# A nanobody against a Caldimonas DUF971 protein

The surface this nanobody covers on the DUF971 domain-containing protein from Caldimonas is mostly β-structure: an exposed strand near the N terminus, a second stretch that turns through a short loop, and a tryptophan from a nearby helix.

Target sequence: MSDYPTQVVWHQVSGALELAWADGVHVRLDGRRLRLSCRCAGCERMRRSGSEIDAPAAVKVIELHPMGDGAVQIRFSDGHDRGIYPWSYLRDIAVPSGVVA

Starting nanobody: QVQLVESGGGLVQAGGSLRLSCAASGSISSLNNMGWYRQAPGKQRDFLAVIFSNGMIMYADSVKGRFTISRDNAKNTAYLQMNSLKVEDTAVYYCAAYDRSYGRTEYWGQGTQVTVSS

Numbering runs sequentially along each chain and follows no antibody scheme. All structures and binding changes here are computed predictions, not observations.

Initially, binder residues Ile57, Tyr59 and Asp61 pair backbone to backbone with target Thr6, Val8 and Trp10. The binder's CDR2 also covers target Tyr4, Pro5 and Trp87, and all three CDRs meet the target segment from His65 to Asp69. Each variant edits the working design, meaning the best binder so far, and is compared with it.

## I57L

Ile57, in CDR2, makes backbone hydrogen bonds with target Thr6 and Val8. With leucine here, predicted binding goes up, and I57L enters the working design.

The pairing persists, while contacts appear elsewhere: binder Asn33 bonds to the target's Gly68 backbone, and binder Phe52 and Tyr98 reach target Trp87 and Pro66, respectively. Moving the side-chain branch away from the backbone may let the nanobody seat more closely.

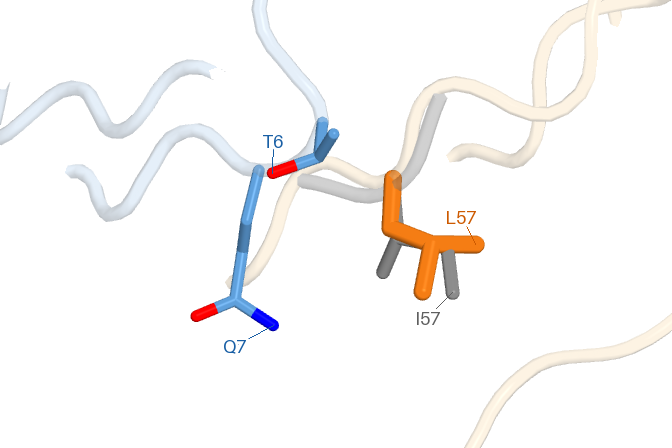
I57L beside target Thr6 and Gln7, with the old side chain gray, the new one orange and target residues blue. Here and below, any dashes link polar atoms that lie close in one sampled model; the text counts only contacts that most of the models share.

## M56N

Met56, in CDR2, rests against target Pro5 and Trp87. M56N leaves the modelled stability of the complex about unchanged and is not kept.

Asparagine touches target Tyr4 and hydrogen-bonds to Trp87 and the Pro5 backbone, but binder Leu57 loses its strand pairing. Gains and losses may cancel.

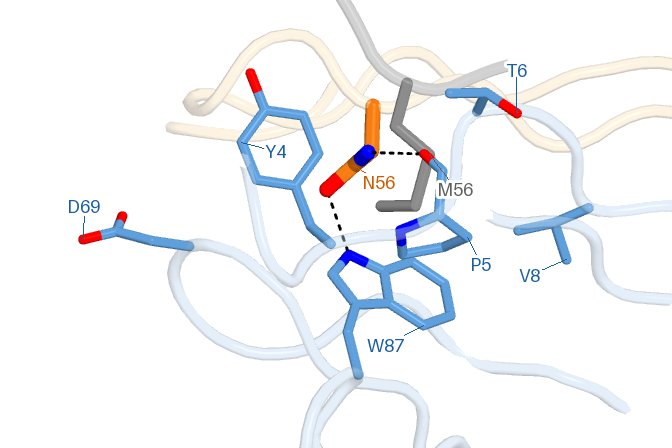
M56N among target Tyr4, Pro5 and Trp87.

## N32H/S53K

Asn32 in CDR1 and Ser53 in CDR2 both hydrogen-bond to target Asp69, and Asn32 also contacts target Gly68. Next to the working design, this variant is predicted to bind about equally well, and neither edit is retained.

Histidine lies against both target residues, while lysine finds no lasting partner. The original hydrogen bonds appear replaceable.

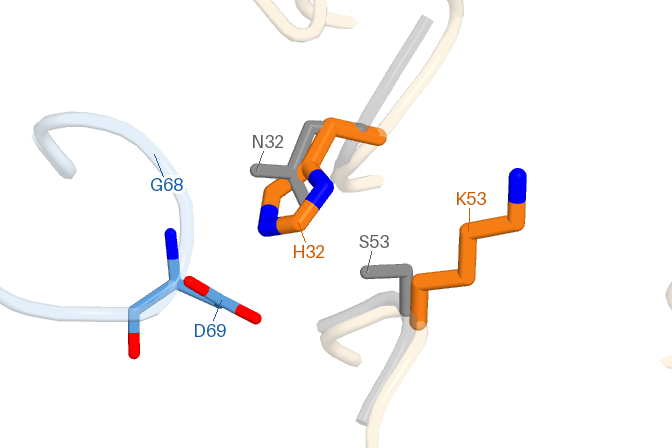
N32H/S53K near target Gly68 and Asp69.

## F52Y/Y98F

Phe52 in CDR2 contacts target Pro66 and Trp87, and Tyr98 in CDR3 contacts target His65 and Pro66. Together the edits strengthen predicted binding, and both are carried forward.

Binder Tyr52 adds contacts with target Gly68 and Asp69 and a hydrogen bond to the Ala71 backbone, while the ring at position 98 keeps its partners. Fuller coverage of the loop may help, but neither edit can be credited alone.

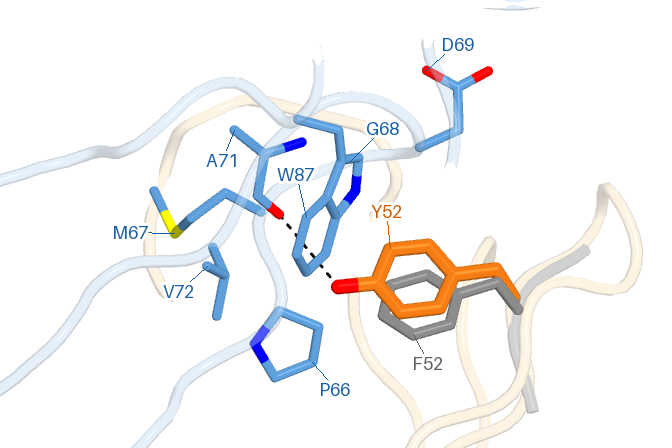
F52Y with target Pro66, Gly68, Asp69, Ala71 and Trp87.

## Y102I

Tyr102, in CDR3, now only grazes target Met67. The Y102I variant is expected to bind more weakly than the working design, so tyrosine stays.

Isoleucine makes no stable contact, and binder Asn32 and Tyr52 lose their bonds to the target backbone. The tyrosine may support the neighboring loops indirectly.

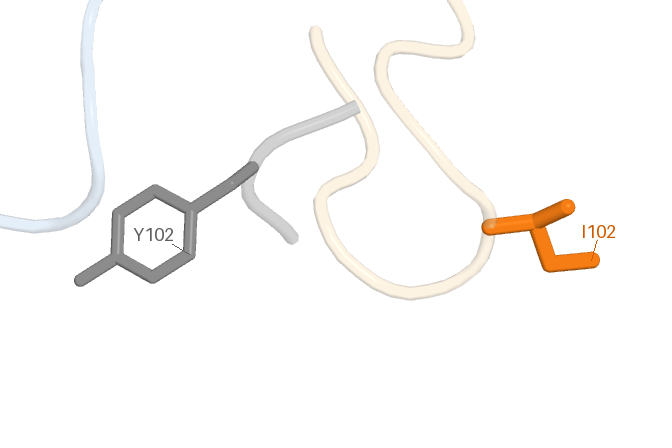
Y102I, with the old binder overlaid on the new pose and no target residue close enough to draw.

## V50T/R104V

Val50 in CDR2 touches target Pro66, and Arg104 in CDR3 brushes target His65, Met67 and Gln73. Computationally, this variant compares very unfavorably with the working design and is dropped.

Neither new residue holds a contact, the nanobody shifts, and its Asn33 lets go of target Pro66 and Gly68. A hydroxyl beside the nonpolar proline, a shorter CDR3 side chain, or both could be responsible.

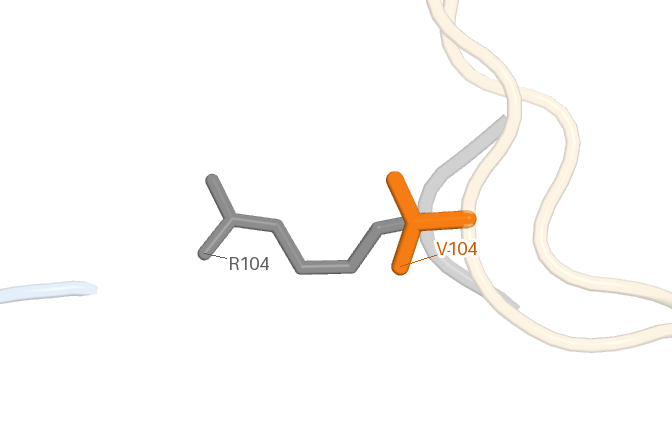
R104V, with the old binder overlaid on the new pose and no target residue within drawing range.

## L57F

Leu57 pairs through its backbone with target Thr6 and Val8. With phenylalanine, predicted binding falls sharply, and leucine remains.

The new residue only skims those partners, and binder Tyr59 loses contact with target Gln7. The ring probably fits poorly where the two backbones must lie close.

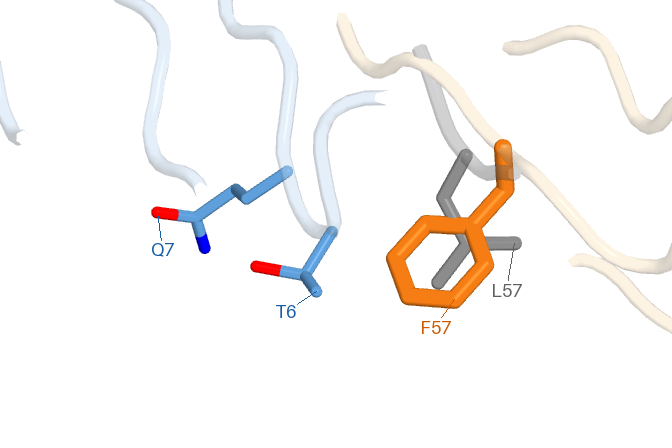
L57F beside target Thr6 and Gln7.

## L57F/R104L

The same replacement of strand-paired Leu57 now accompanies an edit at Arg104, which lightly touches target His65, Met67 and Gln73. The pair greatly destabilizes the modelled complex and is discarded.

Phenylalanine contacts target Gln7 and keeps the backbone bond to Val8, but not to Thr6. Binder Leu104 has no steady partner and apparently cannot offset the disturbed strand.

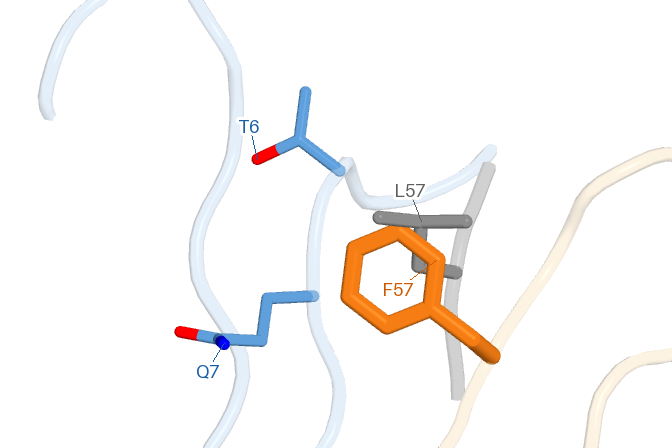
L57F in the double variant, with target Thr6 and Gln7.

## V50W/F98W

Val50 and Phe98 of the binder both meet target Pro66, and the phenylalanine also meets target His65. This variant is predicted to bind about as well as the working design, which stands.

Binder Trp50 spreads across target Leu64, His65, Pro66 and Val72, but binder Trp98 retains only the proline, and binder Tyr52 loses its hold on target Pro66 and Ala71. The added bulk seems to trade one set of contacts for another.

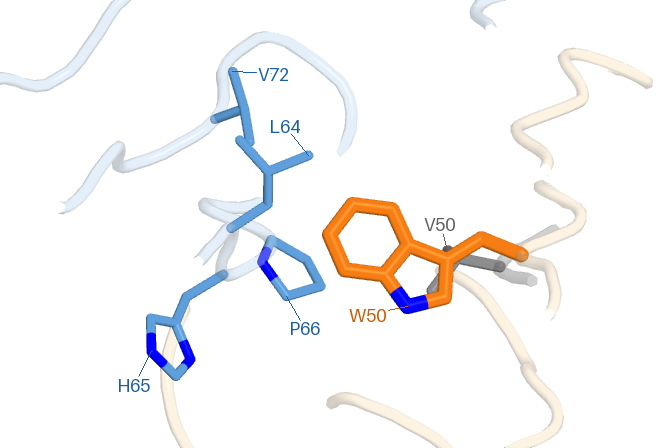
V50W against target Leu64, His65, Pro66 and Val72.

## Y52T/L57S

Tyr52 covers the target loop and Trp87, while Leu57 pairs with the target's N-terminal strand. These edits weaken predicted binding and are not adopted.

Serine preserves the pairing, but threonine makes no lasting contact, and binder Phe98 leaves target His65 and Pro66. Lost packing around the proline is a plausible cause, though the edits' shares are unknown.

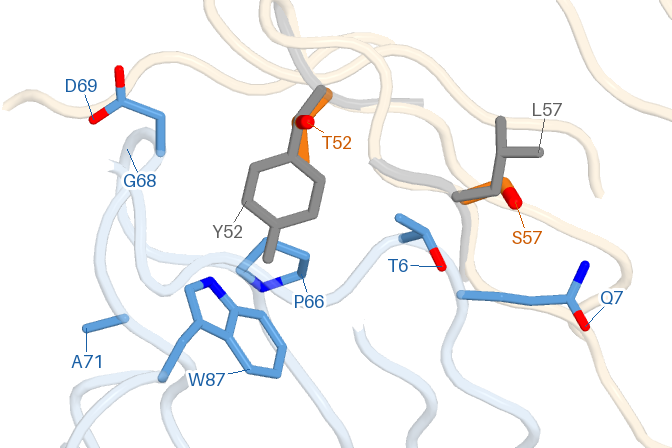
Y52T/L57S with target Thr6, Gln7, Pro66, Asp69 and Trp87.

## Y52G

This edit removes the side chain lying against target Pro66, Gly68, Asp69 and Trp87 and bonding to Ala71. Expected binding is on par with the working design, which keeps its tyrosine.

Glycine holds no contact, while binder Asn54 and Met56 gain interactions with target Tyr4. These may compensate, but the contacts do not fully explain the tolerance. The ring is evidently dispensable in the model.

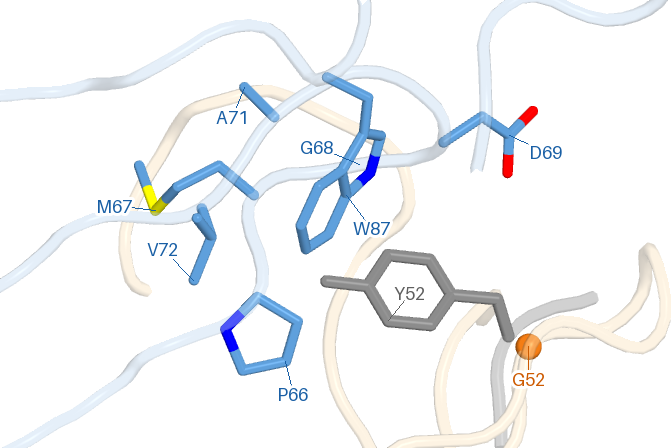
Y52G facing target Pro66, Gly68, Asp69, Ala71 and Trp87.

## M56F

Met56 sits against target Pro5, Val8 and Trp87. In the calculation, M56F binds less favorably than the working design and is set aside.

The ring keeps these partners and adds target Tyr4, yet binder Leu57 loses its backbone bonds. M56N lost them too without a net penalty, so phenylalanine may crowd the strand while offering no hydrogen bonds in return.

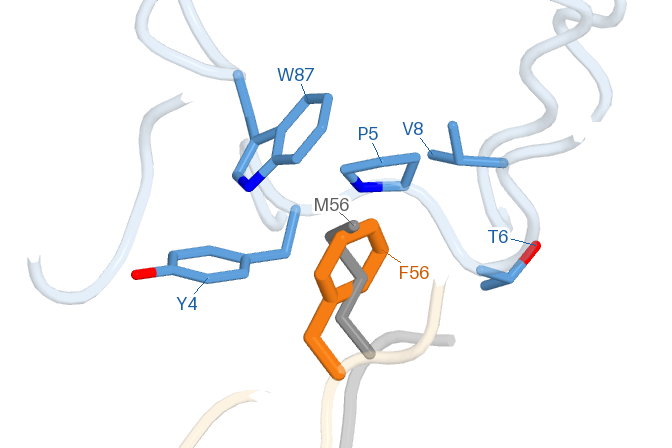
M56F among target Tyr4, Pro5, Val8 and Trp87.

## D99N

Asp99, in CDR3, has no persistent contact with the target. With its neutral counterpart, predicted binding goes down, and aspartate stays.

Asparagine just reaches target Gly68, while binder Asn33 and Tyr52 lose bonds to the target backbone. The charge may help organize the binder's own loops, an idea these contacts cannot confirm.

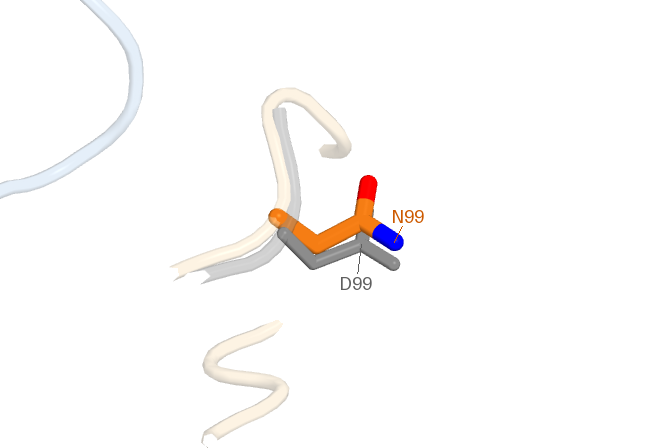
D99N, with no target residue near enough to show.

## L57E/R100Y

Leu57 pairs with target Thr6 and Val8, and Arg100 in CDR3 grazes target Gly68. The edits destabilize the predicted complex, and neither is kept.

Glutamate maintains the pairing and bonds to target Gln7, and tyrosine covers target His65, Pro66 and Met67. However, binder Asn33 and Val50 lose the proline, suggesting that new contacts displace more useful ones.

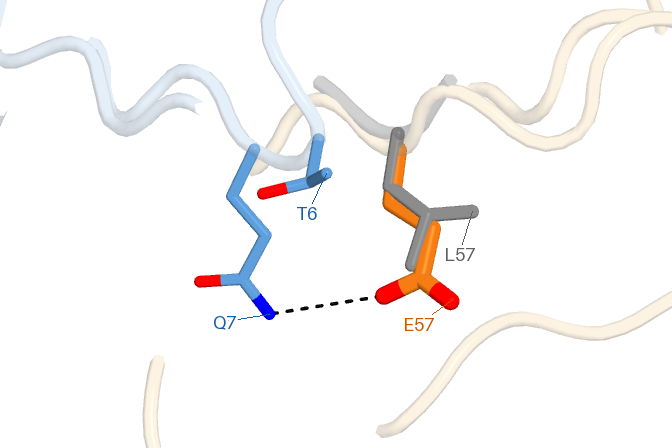
L57E beside target Thr6 and Gln7.

## M56W

Tryptophan replaces the methionine that touches target Pro5, Val8 and Trp87. Next to the working design, the variant is predicted to bind far worse and is rejected.

No reliable bound arrangement emerges, so new contacts cannot be assigned. Taken with M56F, the result suggests limited room here.

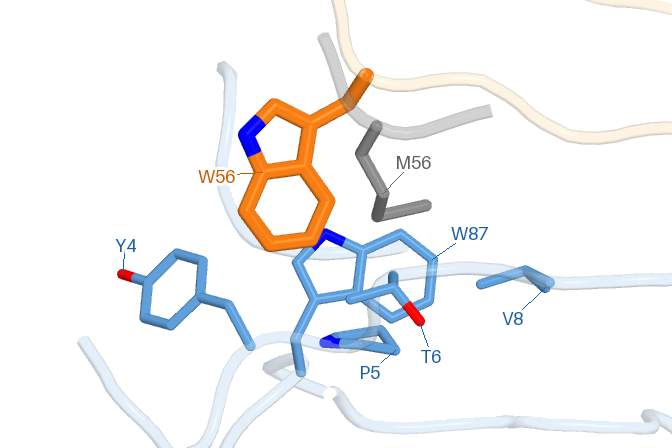
M56W with target Tyr4, Pro5, Val8 and Trp87.

## F98L

Phe98 lies against target His65 and Pro66. F98L greatly weakens computed binding, so phenylalanine remains.

Leucine scarcely reaches the proline, and binder Asn33, Val50 and Tyr52 each lose a contact nearby. A flat aromatic face probably suits the histidine and proline rings better than a branched chain does.

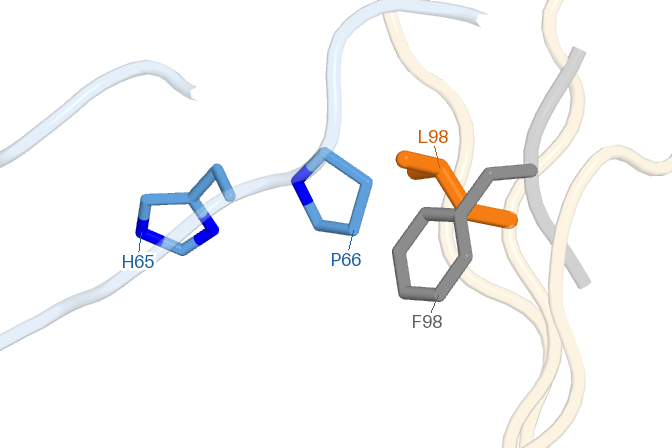
F98L opposite target His65 and Pro66.

## Y59F/F98T

Tyr59, in CDR2, contacts target Gln7 and pairs with Val8 and Trp10, while binder Phe98 covers target His65 and Pro66. Much weaker binding is expected for this variant, which is dropped.

Binder Phe59 keeps the pairing but loses the glutamine, and threonine holds no contact. Losing the ring at position 98 could suffice, given F98L, although Y59F may contribute.

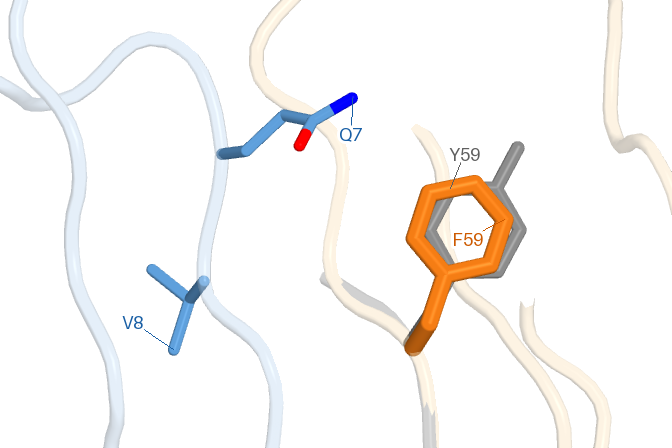
Y59F beside target Gln7 and Val8.

## M56V/R104Y

Met56 contacts target Pro5, Val8 and Trp87, while binder Arg104 skims target His65, Met67 and Gln73. Computationally, the variant compares favorably with the working design and replaces it.

Valine fits against target Tyr4, Pro5 and Trp87 with the strand pairing intact. Tyrosine settles on target His65 and Met67, and binder Met58 gains target Val72. Compact packing by the strand and an added aromatic face may both help, but neither edit is tested alone.

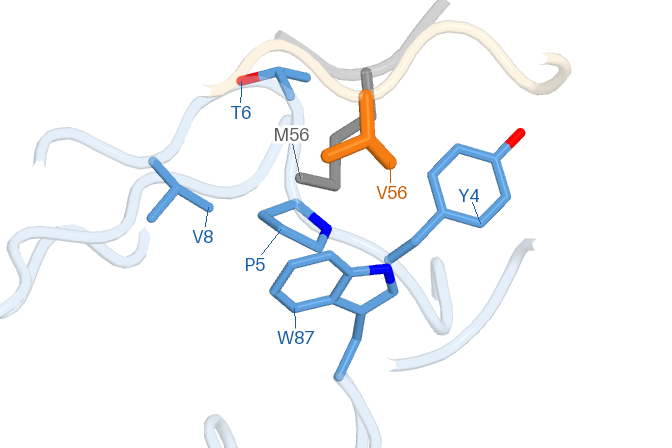
M56V among target Tyr4, Pro5 and Trp87.

## N32Y/E106S

Asn32 hydrogen-bonds to target Gly68 and Asp69, and Glu106 in CDR3 to target His65. With both replaced, predicted binding stays roughly level, and the working design is unchanged.

Neither new side chain keeps a contact. The original bonds may gain little over bonds to water, consistent with N32H/S53K.

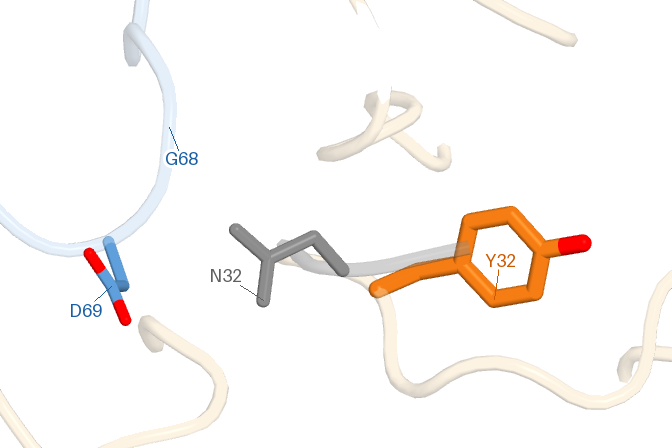
N32Y near target Gly68 and Asp69.

## The resulting design

The best design overall carries F52Y/M56V/I57L/Y98F/R104Y. It is predicted to bind far better than the starting nanobody, and its interface is modelled with confidence.

Final sequence: QVQLVESGGGLVQAGGSLRLSCAASGSISSLNNMGWYRQAPGKQRDFLAVIYSNGVLMYADSVKGRFTISRDNAKNTAYLQMNSLKVEDTAVYYCAAFDRSYGYTEYWGQGTQVTVSS

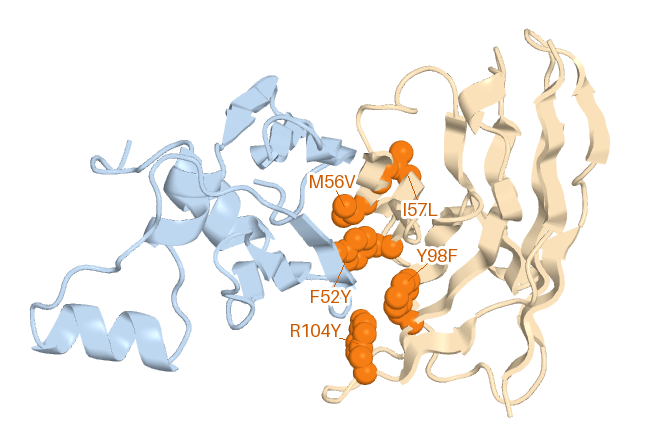
The final complex, with the target pale blue, the binder pale orange and side chains that differ from the start as orange spheres.

## What this target wants from a binder

The predictions favor a binder strand that pairs with target Thr6, Val8 and Trp10 through positions 57, 59 and 61. Although these bonds belong to the backbone, side chains matter. Leucine is the best residue tried at binder position 57. Position 56, facing target Pro5 and Trp87, accepts methionine, asparagine or, alongside R104Y, valine. Aromatic rings are disfavored at both positions.

Around target His65 and Pro66, the predictions favor an aromatic residue at binder position 98, with a nonpolar residue at 50 and tyrosines at 52 and 104 in the best combination. The evidence is firmest for 98, since edits at 50 and 104 always came with others and 52 tolerates glycine.

The hydrogen bonds from binder positions 32, 53 and 106 appear negotiable, whereas binder Asp99 and Tyr102 are best retained despite little direct contact. Added bulk brings no predicted gain when it disturbs the paired strand or displaces the packing around target Pro66.